Nanobody designs against a phage head-tail adapter protein

The starting design is a nanobody that sits against a helix and adjoining loop near the N-terminus of its target, a phage head-tail adapter protein. All structures and binding outcomes here are computed, and none comes from an experiment.

Target: MDALDVKMLNQTPVDDTSHDDEIDMLIPKYLKLAEEYCNQTFDIKHLPTGVEKFIAECIKYSANGNISSRSMGTVSYTFVTEMPEATYNHLKPFRKLRWSGYHV

Starting design: EVQLVESGGRLVRTGGSLRLSCAASGFTFSDNPMGWFRQAPGKEREVVAAISSRGGYFTHASFVKGRFTISRDNAKNTVYLQMNSLKPEDTAVYYCAAWVGRRGGGVSSFDYWGQGTQVTVSS

Numbering is sequential along each chain, not by an antibody scheme. The binder's P33 (CDR1) and W99 (CDR3) rest on target L4, and framework V47 meets target V14 and D15. CDR2 positions 57 to 59 lie around target M8, while R102 (CDR3) forms salt bridges with target D2 and D5.

1. Q: Could V107R give the binder a tighter predicted hold? A: No, the modelled hold stays similar, and the starting design remains the current lead. In CDR3, valine only grazes target V14, D15 and T17. The pose shifts with arginine, which finds no lasting partner.

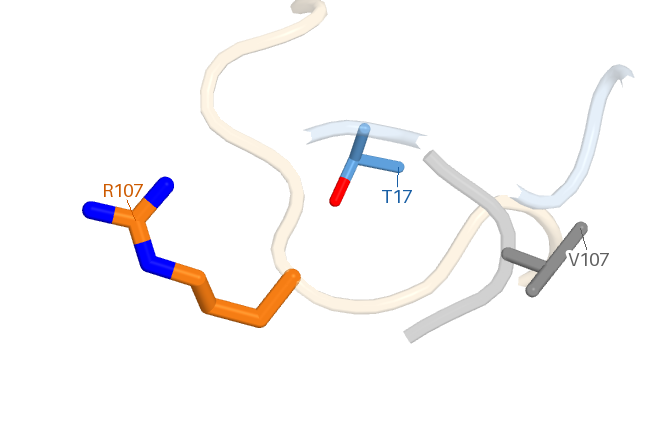
V107R near target T17, with the old binder overlaid on the new pose, the old side chain gray, the new one orange and the target blue. These views use one predicted model apiece and draw its polar contacts as dashes; some don't hold up in repeat predictions, and the text doesn't count them.

2. Q: With T59Y, is predicted binding tightened or loosened? A: Tightened, by the look of the model, and this becomes the current lead. Threonine touches target M8 and V14. Tyrosine keeps both and adds target Q11, T12 and P13, so its broad ring probably helps by covering more of the loop.

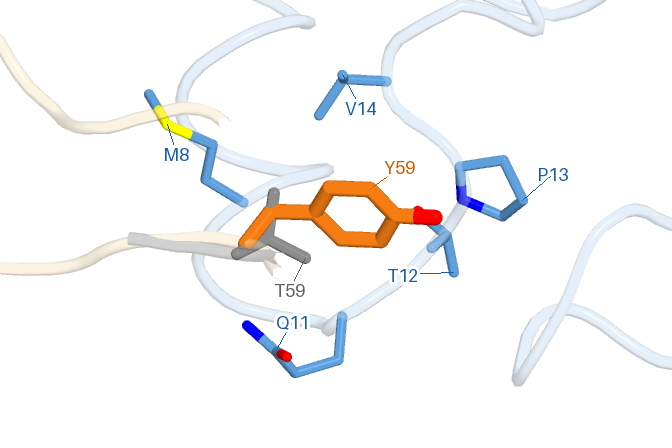
T59Y with target M8, Q11, T12, P13 and V14.

3. Q: Does Y57S lose or gain predicted affinity relative to the current lead? A: It is predicted to lose affinity. Tyrosine hydrogen-bonds to target D5 and E52 and lies against M8 and L9, which the short serine scarcely reaches. The binder shifts, gaining contacts through W99 and F110 but losing the R102 salt bridges and A50's contact with target M8.

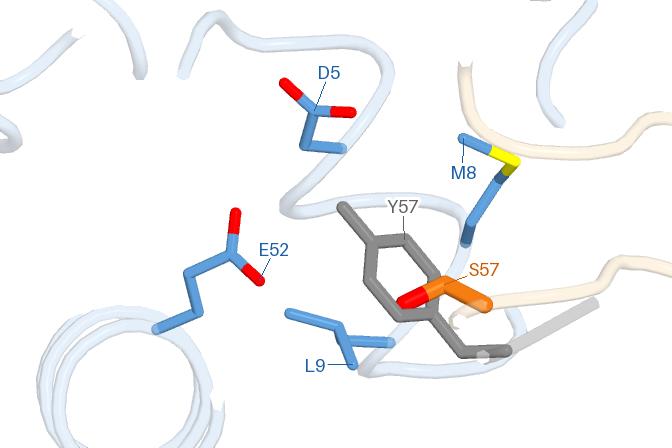
Y57S with target D5, M8, L9 and E52.

4. Q: Could Y57R+G105A tighten the modelled hold? A: No, a looser hold is predicted. R57 forms salt bridges with target D5 and E52, but the pose moves and R102 loses its own. Binder A50 leaves target M8, while binder F37 meets target D15. In CDR3, G105 skims target T17 and D20, whereas alanine has no stable contact. Neither replacement can be blamed alone.

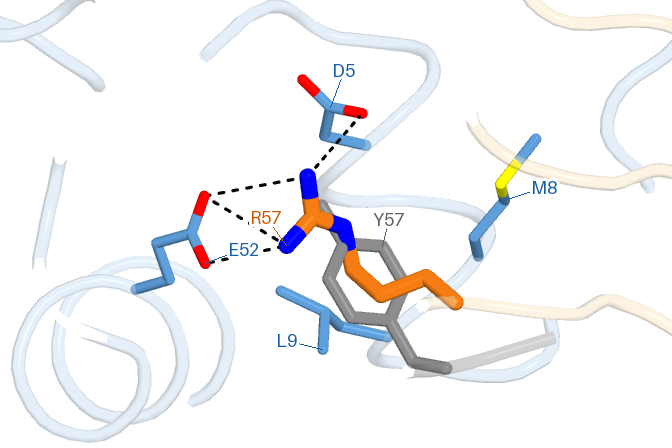
Y57R with target D5, M8, L9 and E52.

5. Q: With G106L, does computed binding tighten or loosen? A: It tightens in the model, so G106L joins T59Y in the current lead. This CDR3 glycine brushes target D2, and leucine has no regular partner, suggesting an indirect effect. The binder resettles: W99 hydrogen-bonds to target D2 and F110 meets target L4, while R102 leaves target D2 and D5.

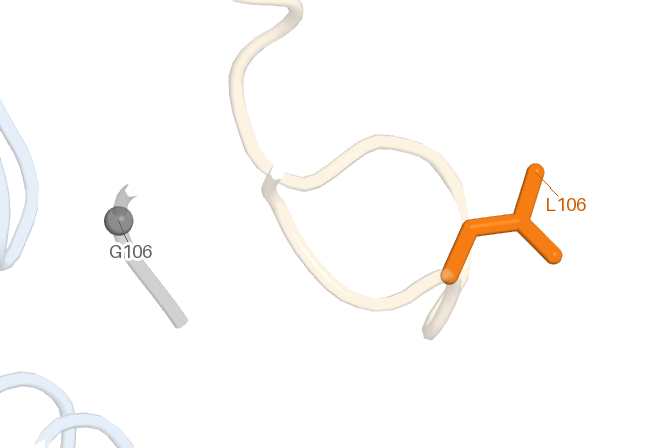
G106L, with the old binder overlaid on the new pose and no target residue near enough to draw.

6. Q: Does Y57H lose or gain expected affinity? A: It is expected to lose a great deal. Histidine keeps contact with target M8 and L9 and the hydrogen bond to E52, but no longer engages D5. The smaller ring seems unable to span both acids.

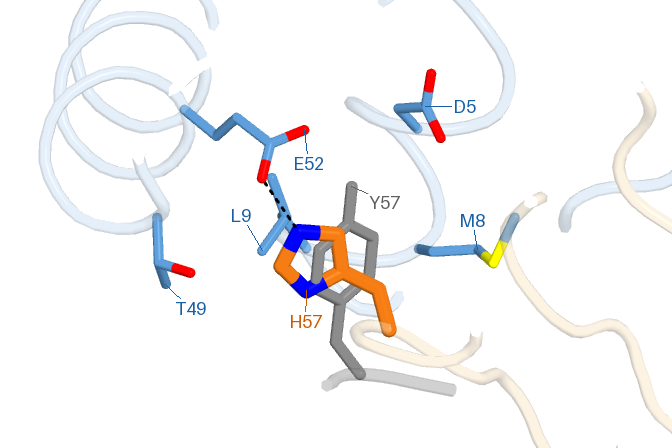
Y57H with target D5, M8, L9, T49 and E52.

7. Q: Could G101Y strengthen the predicted hold? A: No, the computed hold is looser. This CDR3 glycine lightly touches target D2, and tyrosine settles on nothing. R102 regains its salt bridge to target D2, but W99 loses that residue and F110 loses target L4, which may explain the decline.

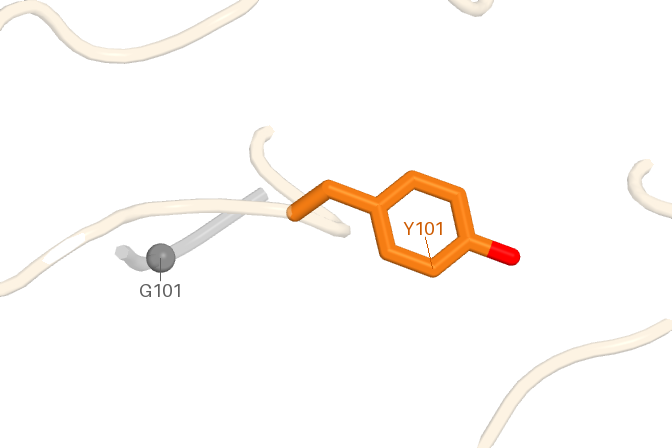
G101Y, with the old binder overlaid on the new pose and no target residue within drawing range.

8. Q: With Y57F, is modelled binding tightened or loosened? A: Greatly loosened, the prediction says. Phenylalanine preserves the packing but lacks the hydroxyl that bonds to target D5 and E52, pointing to those bonds as important. W99 also loses its hydrogen bond to target D2, although R102 and A50 gain contacts.

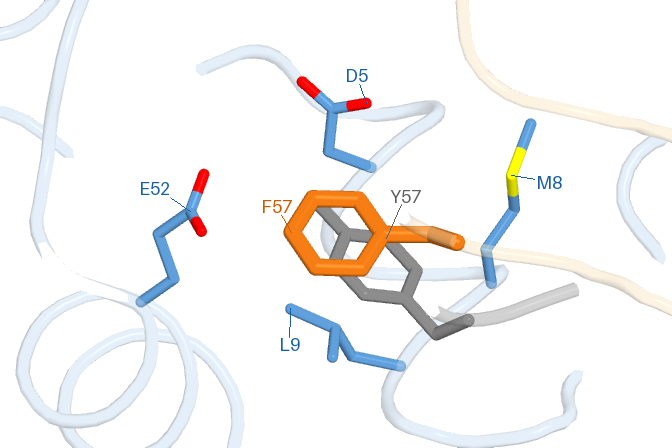
Y57F with target D5, M8, L9 and E52.

9. Q: Does Y57F+F58P lose or gain predicted affinity? A: A large loss is predicted. No reliable pose emerges, so the new contacts are unknown. Proline could disturb the backbone hydrogen bond from position 58 to target Q11, but Y57F is already very costly alone.

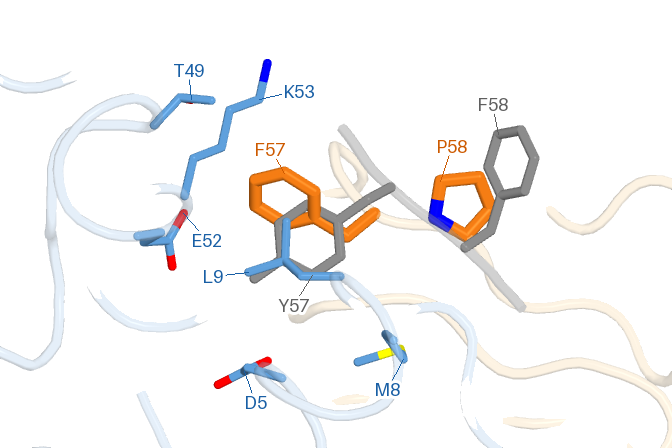
Y57F+F58P with target D5, M8, L9, T49, E52 and K53.

10. Q: Could F58V give a tighter computed hold? A: No, the predicted hold is looser. Both residues make the backbone hydrogen bond to target Q11, so the contacts do not explain the result.

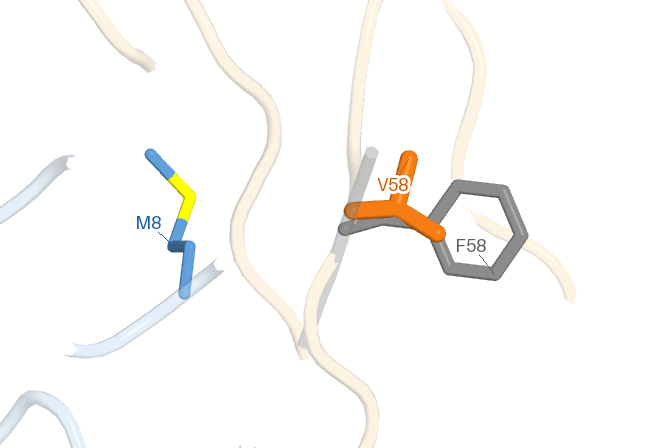
F58V with target M8.

11. Q: With R54M, does predicted binding tighten or loosen? A: It loosens, going by the model. In the current lead, this CDR2 arginine forms a salt bridge with target E52 and a hydrogen bond to the backbone of target L47. Uncharged methionine supplies neither.

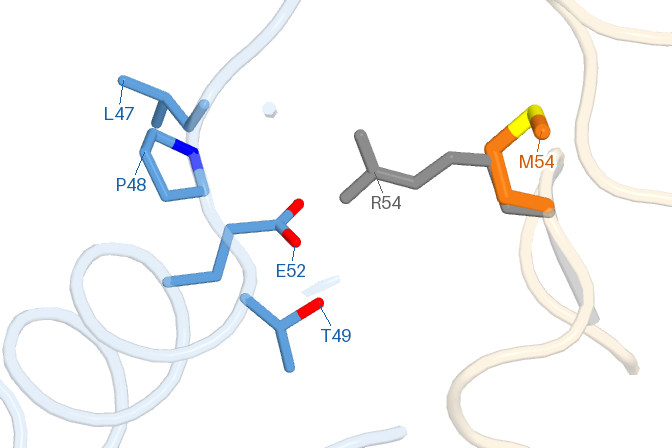
R54M with target L47, P48, T49 and E52.

12. Q: Does A50W lose or gain computed affinity? A: Computed affinity falls sharply. This CDR2 alanine fits against target M8. The tryptophan design cannot be placed with confidence, plausibly because the bulky ring crowds the interface.

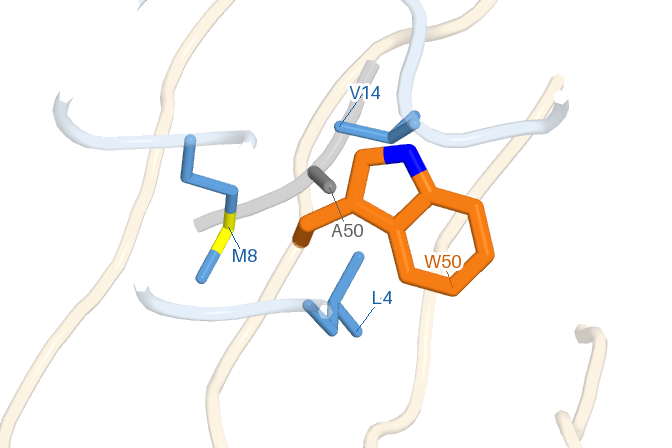
A50W with target L4, M8 and V14.

13. Q: Could I51V+R102G tighten the expected hold? A: No, a far looser hold is expected. CDR2 position 51 only grazes target M8 either way. In the current lead, R102 forms salt bridges with target D21 and D24, which glycine cannot make. The pose shifts, separating W99 from target D2 and F110 from target L4. R102G looks the likelier cause, but neither replacement is tested alone.

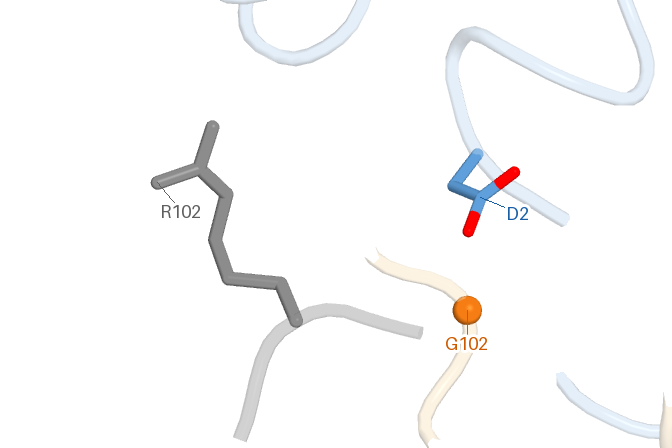
R102G near target D2, with the old binder overlaid on the new pose.

14. Q: With P33A, is modelled binding tightened or loosened? A: Loosened, according to the prediction. Proline's ring rests on target L4, whereas alanine only skims L4 and M8, probably leaving this hydrophobic patch less well covered.

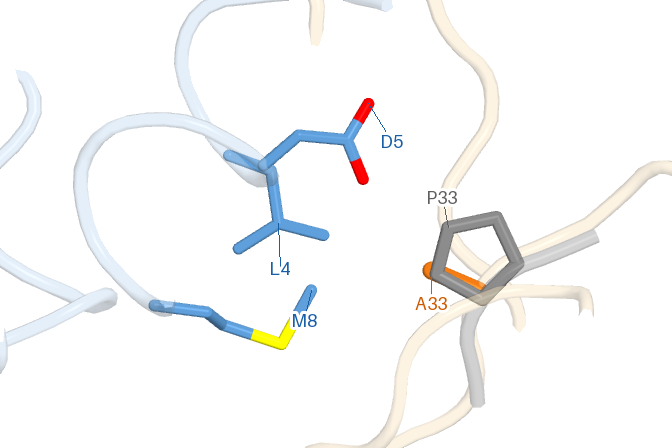
P33A with target L4, D5 and M8.

15. Q: Does G101Y+F110W lose or gain predicted affinity? A: It gains predicted affinity and becomes the current lead. Where glycine hardly reaches target D2, Y101 now lies against target M1, D2 and D5 and hydrogen-bonds to D5. W110 meets target L4, as phenylalanine does. Since G101Y alone fares worse, W110 may help seat the tyrosine, though F110W alone is untested.

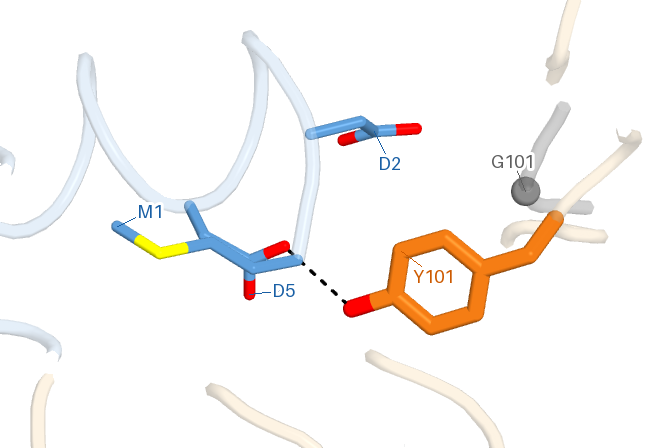
G101Y with target M1, D2 and D5.

16. Q: Could Y101L give a tighter modelled hold? A: No, the modelled hold is looser. Leucine still touches target D2 but loses M1 and D5, hydrogen bond included. This partly acidic site appears to suit a ring with a polar tip.

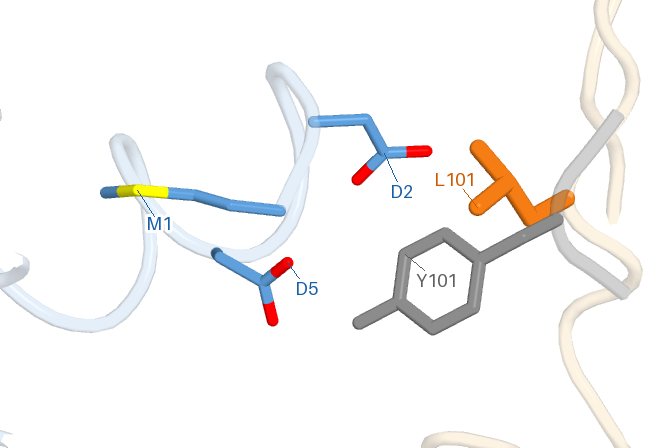
Y101L with target M1, D2 and D5.

The best design overall is design 15, carrying T59Y+G101Y+G106L+F110W. It is predicted to bind far better than the start, with a confidently modelled interface.

Final design: EVQLVESGGRLVRTGGSLRLSCAASGFTFSDNPMGWFRQAPGKEREVVAAISSRGGYFYHASFVKGRFTISRDNAKNTVYLQMNSLKPEDTAVYYCAAWVYRRGGLVSSWDYWGQGTQVTVSS

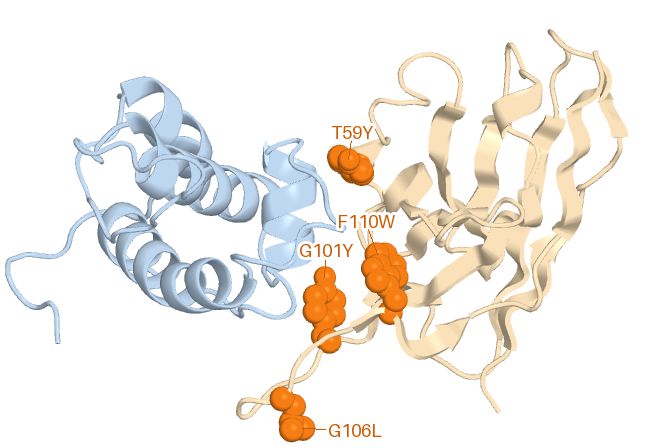
The final complex, with the target pale blue, the binder pale orange and side chains that differ from the start as orange spheres.

Against this target, the predictions favor a binder that covers the helix's hydrophobic L4, M8 and L9 while bonding to nearby acids. In CDR2, that means tyrosine at 57 to span target D5 and E52, tyrosine at 59 along the loop, arginine at 54 for target E52, a small alanine at 50, and phenylalanine over valine at 58. Binder P33, W99 and W110 cover target L4, while W99, Y101 and S108 hydrogen-bond to target D2 or D5. Leucine is favored at 106, apparently indirectly, and R102 is probably worth keeping.

The predictions disfavor replacing Y57, even with a similar ring, as well as tryptophan at 50, methionine at 54, alanine at 33, leucine at 101, and Y101 without W110.